A nanobody against the ribosomal subunit interface protein

The target is the ribosomal subunit interface protein of Paracoccaceae.

Target sequence: MQKRRDDMQFQMNTGSDIHGDRHLVDDAEKIVTAALGHLAHRLSRLEVHLADVNGAKGGADDIRCTIEARPEGMKPLAVTHSDANAKAAMHGAAKKLRTLLDSEFGKLARR

Starting nanobody, numbered sequentially along the chain: QVQLVESGGGLVQAGDSLRLACAASGISSSIVYIGWFRQAPGKEREYIARISWVFGNTYYADSVKGRYTISRDNAKNTAYLQMNSLKPEDTANYYCAASEDGRHLVEPDDVDYWGQGTQVTVSS

A model of the two together, with the target as the first chain:
Amino acid sequence: MQKRRDDMQFQMNTGSDIHGDRHLVDDAEKIVTAALGHLAHRLSRLEVHLADVNGAKGGADDIRCTIEARPEGMKPLAVTHSDANAKAAMHGAAKKLRTLLDSEFGKLARR
Amino acid sequence: QVQLVESGGGLVQAGDSLRLACAASGISSSIVYIGWFRQAPGKEREYIARISWVFGNTYYADSVKGRYTISRDNAKNTAYLQMNSLKPEDTANYYCAASEDGRHLVEPDDVDYWGQGTQVTVSS
Repeated sequence: MQKRRDDMQFQMNTGSDIHGDRHLVDDAEKIVTAALGHLAHRLSRLEVHLADVNGAKGGADDIRCTIEARPEGMKPLAVTHSDANAKAAMHGAAKKLRTLLDSEFGKLARR
Repeated sequence: QVQLVESGGGLVQAGDSLRLACAASGISSSIVYIGWFRQAPGKEREYIARISWVFGNTYYADSVKGRYTISRDNAKNTAYLQMNSLKPEDTANYYCAASEDGRHLVEPDDVDYWGQGTQVTVSS
């Protein structure tokens, strides 16, 4: 019996201002897939990028997360979200992606 | 303000190659795709290719798959379209295009920013 997400590829990278490690990659996959819930099973690929977009400035939303998703049966799409830290940025981007995918899959179901 | 400037168009013979460039300025972090459309005389603008600006993933319309290659150089904020094995039916005005997040950049209505275009003419 085929298991959930056994065909889905997950990749993560970081901008030059953020060092990625194995724990950050594990956190990203958990955060993003949890926010997507069952919709994660309808994706063949997820890519996540984190960058520090304000550096030395004193901005409140210093970390930007970008996610590109390849849903089965539709064109790839991407979202961005900025927040104060990496986990918050990833969570916000993943929620935005869920909303977008709900809408896009809803349109396909009516066709 | 995002501005897109195409270059590299011209007159070539069938079978030749040509490389278009799209120099982008004012790129914001909300831009997710940059790509190319073309418009032949009397036709609607046609999606050709796009590249994920952050990830470098490339996607192509079926009409050009295998003959065209899209790429980017983020240090120069420039996207390129390498066109090989050109045919007279590839004659068109070629437009660079960009989209903000939440859009696919595969239809003209997806485009948030257009370049002014560069003409490619392929003679037999």

Every structure and outcome here is derived from computed predictions, not from measurement.

Round 1 puts glycine in place of Ser29 and glutamate in place of Ser30, in the binder's CDR1 loop. Ser29 lies against target Arg64 and hydrogen-bonds to it, while Ser30 only grazes target Arg64 and Thr80. Relative to the template, meaning the best design so far, the pair is predicted to disfavor complex formation. Gly29 hardly reaches Arg64, Glu30 only brushes Thr80, and binder Arg50 and His104 lose their hydrogen bonds to the backbone of target Pro76. These lost bonds probably account for the setback, and the starting design remains the template.

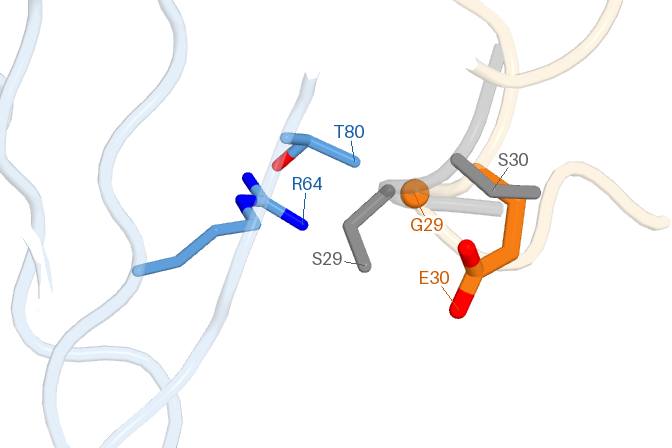
Glycine in place of Ser29 and glutamate in place of Ser30, with old side chains gray, new ones orange, and target Arg64 and Thr80 blue. In every panel, a dashed line is a polar contact in that particular model; only those that persist from model to model count as bonds in the text.

Round 2 evaluates alanine in place of Ser29, with aspartate in place of both Tyr33 and CDR2's Ser52. Ser29 holds target Arg64, and Ser52 skims target Glu68. Tyr33 rests on target Glu68 and Leu77, hydrogen-bonding to Glu68 and the Pro76 backbone. The result is predicted to be a far looser binder than the template, with no reliable placement on the target. Repulsion between the new carboxylates and Glu68 is a plausible cause.

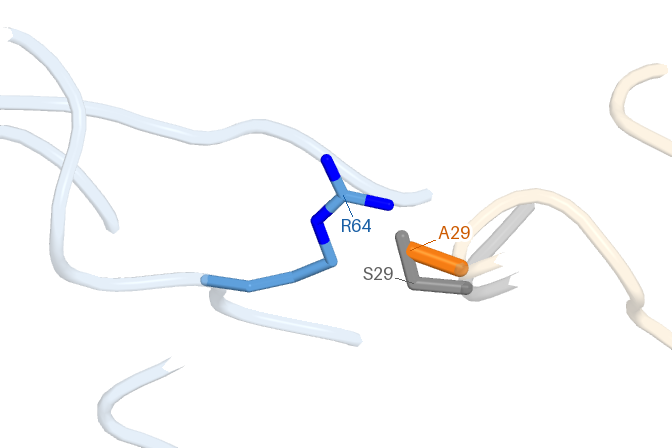
Alanine in place of Ser29, overlaid on the template beside target Arg64.

Round 3 tries leucine in place of Tyr33, a partner of target Glu68, and tyrosine in place of Phe55. From CDR2, Phe55 lies across the target's strands, covering Glu47 to His49 and Thr66 to Glu68. In this variant, the modelled association is much weaker, and no dependable pose emerges. Leucine cannot supply tyrosine's hydrogen bonds, and a hydroxyl at position 55 may crowd a close fit.

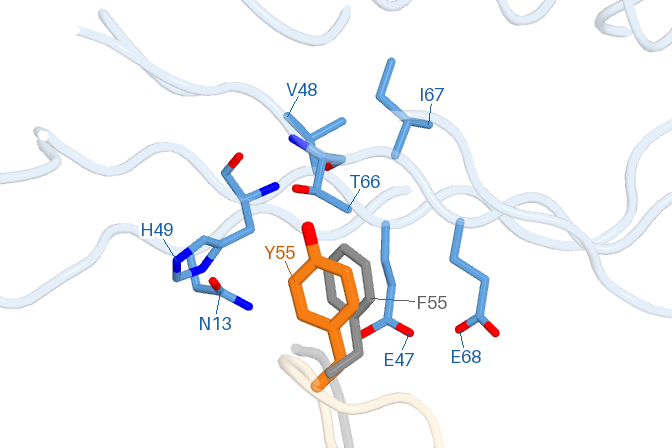
Tyrosine in place of Phe55, overlaid on the template near target Glu47, His49 and Glu68.

Round 4 checks aspartate in place of Ser29 and isoleucine in place of Val32, CDR1 residues that touch target Arg64 and Ala78 respectively. In the prediction this looks like a large downgrade, and the new contacts are uncertain. Aspartate might seem a natural partner for arginine, but its geometry, or the extra bulk at position 32, may not suit the site.

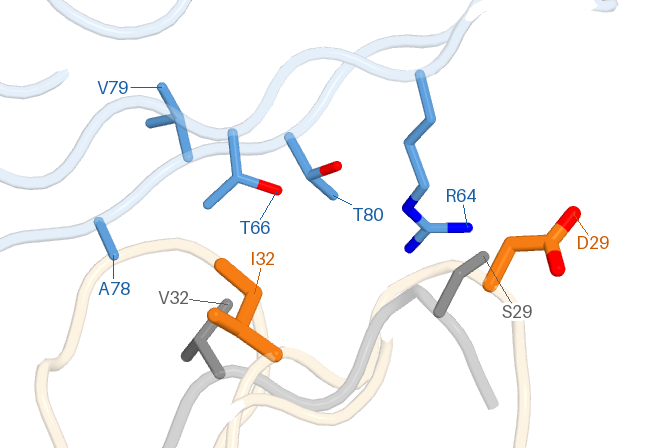
Isoleucine in place of Val32 and aspartate in place of Ser29, with target Arg64 and Ala78.

Round 5 brings leucine in place of Val54, which leans on target His49, along with glutamate in place of Asp101 and arginine in place of Gly102 in CDR3. Asp101 hydrogen-bonds to target Thr80 and forms a salt bridge with target Lys96, while Gly102 pairs backbone to backbone with target Ala78. Predicted affinity falls sharply, leaving no clear pose. Arginine may be too large so near the target's strand, though its effect is not isolated.

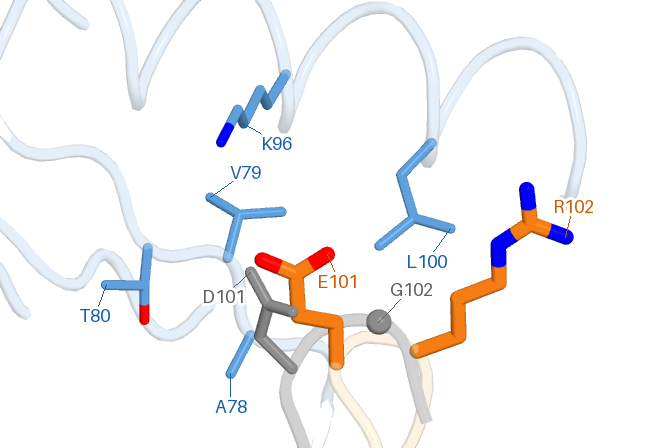
Glutamate in place of Asp101 and arginine in place of Gly102, with target Ala78, Thr80 and Lys96.

Round 6 sets isoleucine in place of Ser30, histidine in place of Tyr33 and serine in place of Tyr59. Ser30 is peripheral, but both tyrosines hydrogen-bond to target Glu68, and CDR2's Tyr59 also covers target Pro76. Bearing these swaps, the binder is expected to bind far less strongly. Its position is unresolved, perhaps because the shorter side chains cannot reach Glu68.

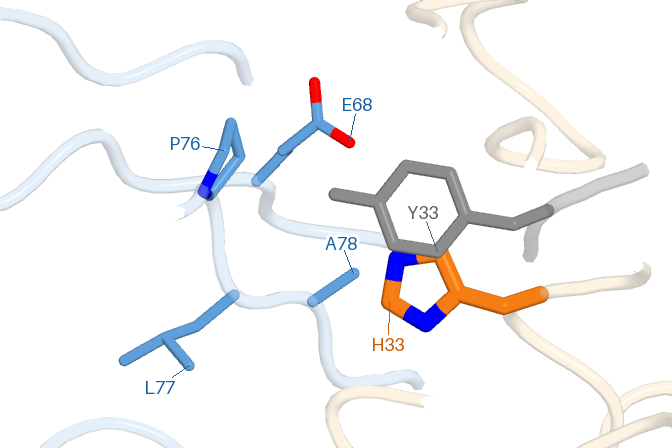
Histidine in place of Tyr33, with target Glu68, Pro76 and Leu77.

Round 7 alters CDR2 with arginine in place of Ser52, lysine in place of Phe55 and asparagine in place of Tyr59. Both rings press against target Glu68, which the serine only grazes. Relative to the template, the swaps are predicted to disfavor complex formation strongly, and no trustworthy pose results. Positive charge near the target's glutamates apparently cannot make up for lost aromatic packing.

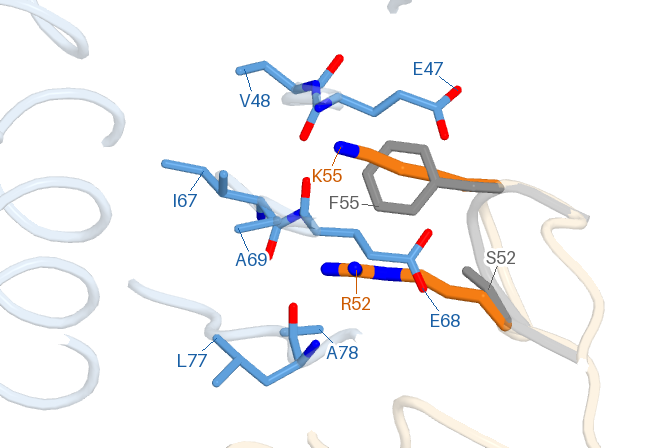
Lysine in place of Phe55 and arginine in place of Ser52, overlaid on the template near target Glu47 and Glu68.

Round 8 evaluates proline in place of Ser29, the partner of target Arg64, and tryptophan in place of His104. In CDR3, His104 touches target Leu77 and hydrogen-bonds to the Pro76 backbone. The modelled binder is much looser than the template and has no settled position. Proline removes a hydroxyl and constrains the loop, while tryptophan may be too broad for the histidine's site.

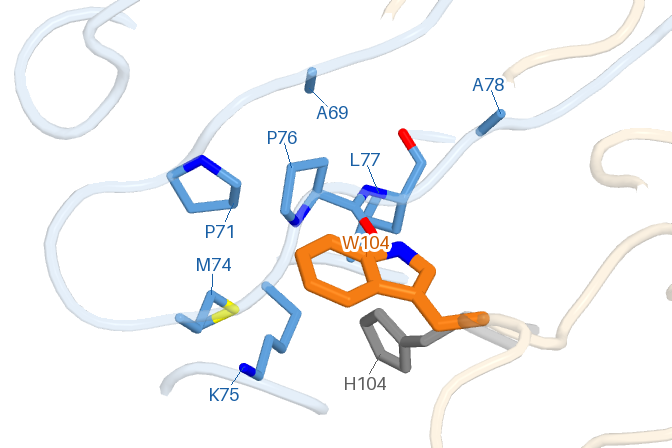
Tryptophan in place of His104, overlaid on the template near target Pro76 and Leu77.

Round 9 introduces phenylalanine in place of Val32 and arginine in place of both Asn57 and His104. Val32 meets target Ala78, His104 meets target Pro76 and Leu77, and CDR2's Asn57 hydrogen-bonds to target Glu47 and Glu68. In this variant, the computed association is far weaker. Without a reliable pose the cause is open, though crowding at position 32 or loss of the asparagine's bonds could contribute.

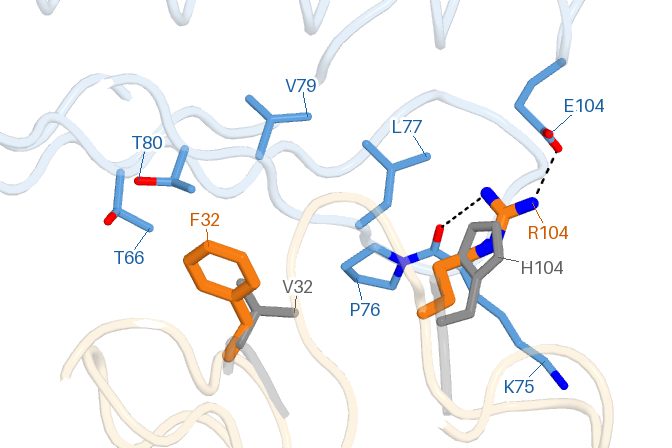
Arginine in place of His104 and phenylalanine in place of Val32, with target Leu77, Thr80 and Glu104.

Round 10 checks tyrosine in place of both Val54 and Phe55, which sit together on the target's strands around His49. By prediction it is a severe downgrade, with no well-defined complex. As in round 3, a hydroxyl at position 55 may be unwelcome, but the larger neighbor could equally be responsible.

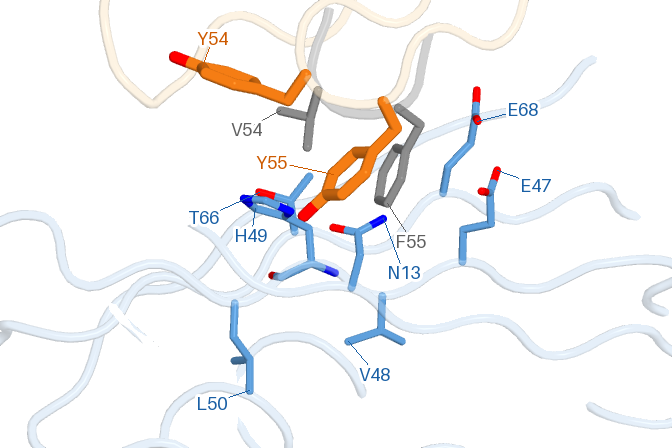
Tyrosine in place of Val54 and Phe55, overlaid on the template near target His49 and Thr66.

Round 11 puts glutamine in place of Tyr33, which bonds to target Glu68 and rests on Leu77, and arginine in place of Ser52, which scarcely meets Glu68. Expected affinity drops steeply, and the contacts cannot be assigned. Glutamine can hydrogen-bond but lacks the ring's flat surface, and arginine may not fit where serine does.

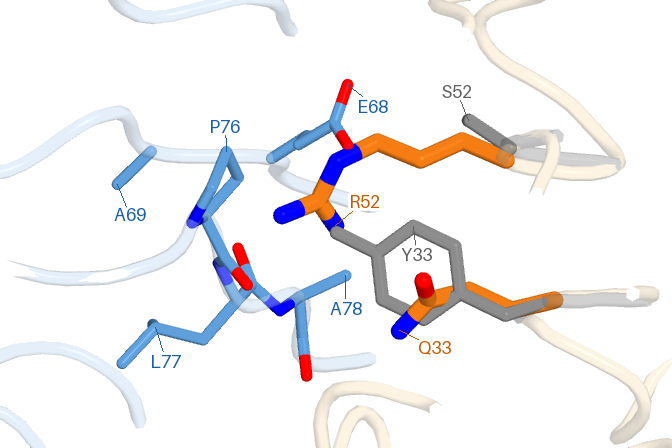
Glutamine in place of Tyr33 and arginine in place of Ser52, overlaid on the template near target Glu68 and Leu77.

Round 12 combines asparagine in place of Ser29, tyrosine in place of Val32 and phenylalanine in place of Tyr33. The old residues touch target Arg64, Ala78 and Glu68 respectively. With these swaps, the binder is predicted to bind much less strongly and finds no definite pose. Phenylalanine keeps the ring without its hydroxyl, a possible cost that cannot be separated from the other changes.

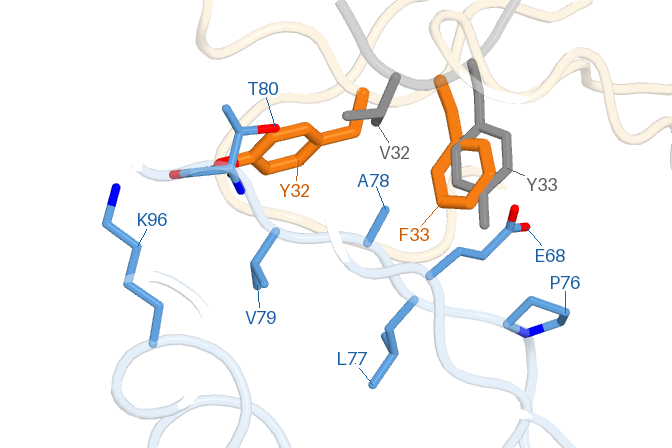
Phenylalanine in place of Tyr33 and tyrosine in place of Val32, with target Glu68 and Ala78.

Round 13 pairs tyrosine in place of Val54, beside target His49, with arginine in place of Phe55, the ring spanning the target's strands. Relative to the template, the pair seems in the model to disfavor complex formation greatly. No credible pose remains, again suggesting that this patch prefers its original nonpolar shapes.

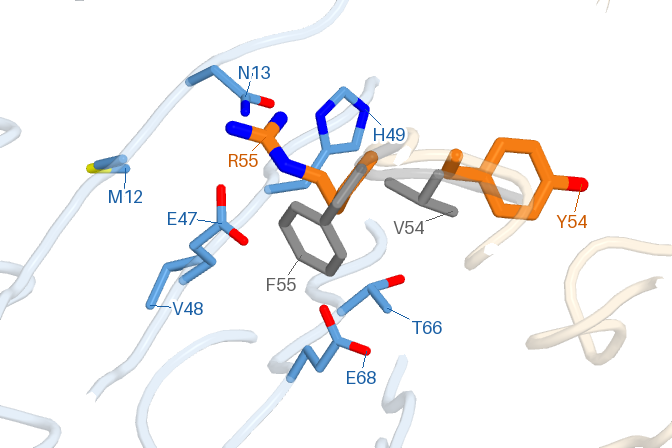
Arginine in place of Phe55 and tyrosine in place of Val54, overlaid on the template near target Glu47, His49 and Glu68.

Round 14 evaluates glutamate in place of Asp101, alanine in place of Gly102 and arginine in place of His104. On the target, Asp101 holds Val79, Thr80 and Lys96, Gly102 bonds to Ala78, and His104 meets Pro76 and Leu77. The result is predicted to be a tighter binder, and it becomes the template.

Binder Arg104 keeps the Leu77 contact and adds a salt bridge to Glu104 on the target's helix. Ala102 rests on target Val79, while Glu101 retains only the Lys96 bridge. The backbone bond with target Ala78 passes to binder Arg103, binder Val32 gains target Val79 and Thr80, and binder Tyr33 loses its bond to Pro76. The new charge pair and added packing probably outweigh the losses. No swap earns sole credit, and both Glu101 and Arg104 also occur in earlier, losing combinations.

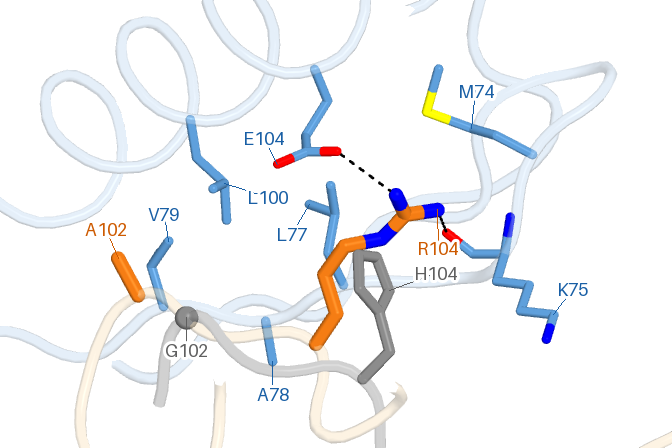
Arginine in place of His104 and alanine in place of Gly102, with target Leu77, Val79 and Glu104.

Round 15 tries proline in place of Ser29, asparagine in place of Ser30 and glycine in place of Ala102. Ser29 bonds to target Arg64, Ser30 brushes it, and Ala102 touches target Val79. In this variant, the predicted association is far weaker than in the new template, with no secure pose. Glycine is compatible with the starting complex, so suspicion falls more on the CDR1 swaps.

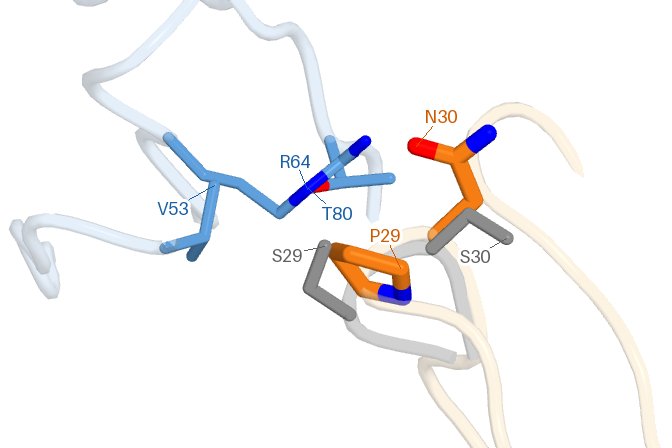
Proline in place of Ser29 and asparagine in place of Ser30, overlaid on the template near target Arg64 and Thr80.

Round 16 checks tyrosine in place of Glu101, which pairs with target Lys96, and methionine in place of Arg103, whose backbone bonds to target Ala78. The computed result looks like a major downgrade, and the interface is undetermined. Methionine could in principle keep a backbone bond, so the missing negative charge opposite Lys96 is the simpler explanation.

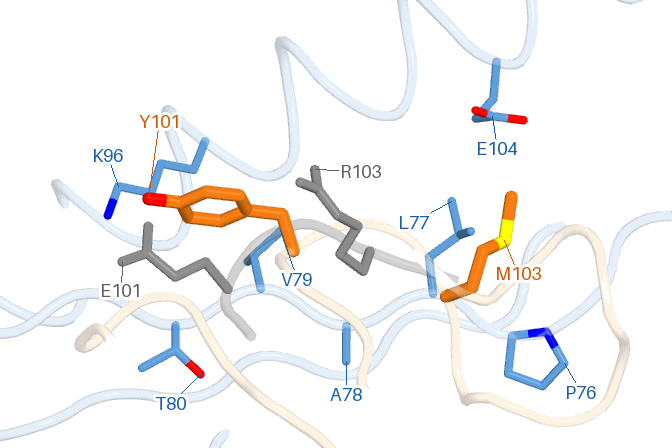
Tyrosine in place of Glu101 and methionine in place of Arg103, with target Ala78 and Lys96.

Round 17 brings histidine in place of Tyr33, tryptophan in place of Tyr59 and lysine in place of Arg104. The tyrosines bond to target Glu68, and the arginine bridges to target Glu104. Modelled affinity decreases greatly, and the binder cannot be placed with confidence. Keeping aromatic character and charge is apparently not enough when the hydrogen-bonding groups move.

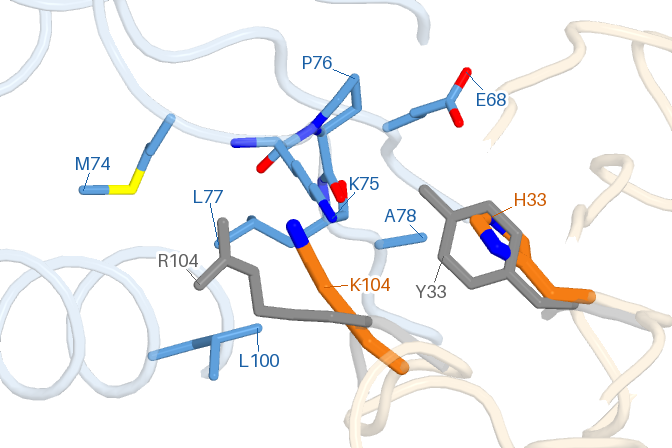
Lysine in place of Arg104 and histidine in place of Tyr33, overlaid on the template near target Glu68 and Leu77.

Round 18 sets proline in place of Thr58, a CDR2 residue with no lasting target contact, and aspartate in place of Glu101, the partner of target Lys96. Bearing these swaps, the binder is predicted to bind more strongly, and it becomes the template. Asp101 keeps the salt bridge, lies against target Thr80 and Lys96, and regains a hydrogen bond to the Thr80 backbone. The bond with target Ala78 moves from binder Arg103 to Ala102, and binder Val32 leaves target Val79. The shorter acid may seat CDR3 better, and proline may stiffen CDR2, although the contacts do not reveal its role.

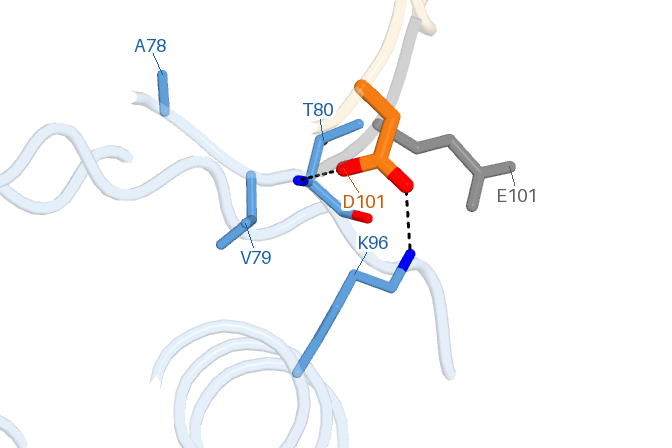
Aspartate in place of Glu101, with target Thr80 and Lys96.

Round 19 introduces threonine in place of Ser52, phenylalanine in place of Tyr59 and leucine in place of Ala102. Ser52 skims target Glu68, Tyr59 now hydrogen-bonds to target Glu68 and Arg70, and Ala102 meets target Ala78 and Leu100. Relative to the template, the swaps are predicted to disfavor complex formation heavily, giving no firm pose, and they are dropped. The missing hydroxyl and crowding at position 102 are both plausible causes.

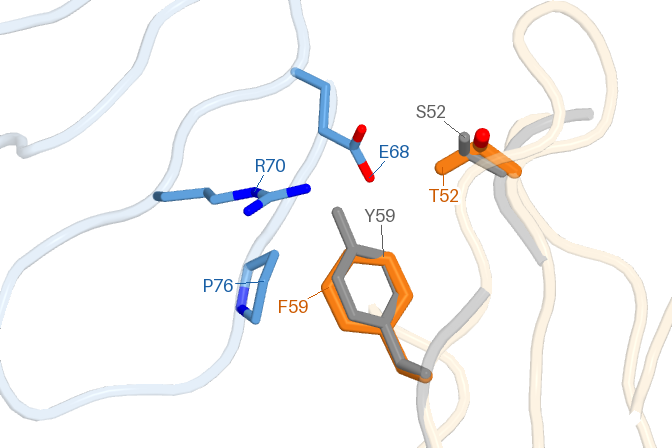
Phenylalanine in place of Tyr59 and threonine in place of Ser52, overlaid on the template near target Glu68 and Arg70.

The best design overall comes from round 18 and is predicted to bind far better than the start. It carries proline in place of Thr58, alanine in place of Gly102 and arginine in place of His104.

Final sequence: QVQLVESGGGLVQAGDSLRLACAASGISSSIVYIGWFRQAPGKEREYIARISWVFGNPYYADSVKGRYTISRDNAKNTAYLQMNSLKPEDTANYYCAASEDARRLVEPDDVDYWGQGTQVTVSS

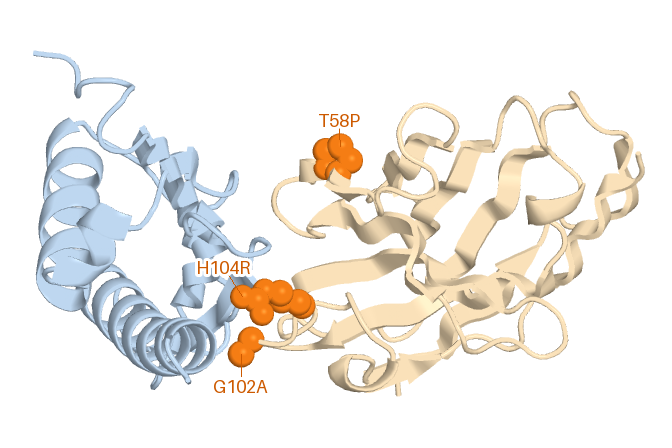
The whole final complex, with the target pale blue, the binder pale orange, and side chains that differ from the start as orange spheres.

Against this target, the predictions favor aromatic rings laid across its strands and edged with hydrogen bonds. Binder Phe55 covers the patch from target Glu47 across to Glu68, while binder Tyr33, Asn57 and Tyr59 surround Glu68 with neutral donors. Compact valines suit positions 32 and 54, and Ser29 suits target Arg64. In CDR3, the favored arrangement is a short acid at 101 for target Thr80 and Lys96, alanine at 102 with its backbone paired to target Ala78, and arginine at 104 running along target Lys75 to Leu77 and reaching Glu104. Proline is accommodated at 58, away from direct contact.

The predictions argue against replacing Ser29 or Phe55, removing the hydroxyls of Tyr33 and Tyr59, or putting bulky side chains at 32, 52, 54 or 102. Because every round changes several residues, these preferences describe combinations more surely than single swaps.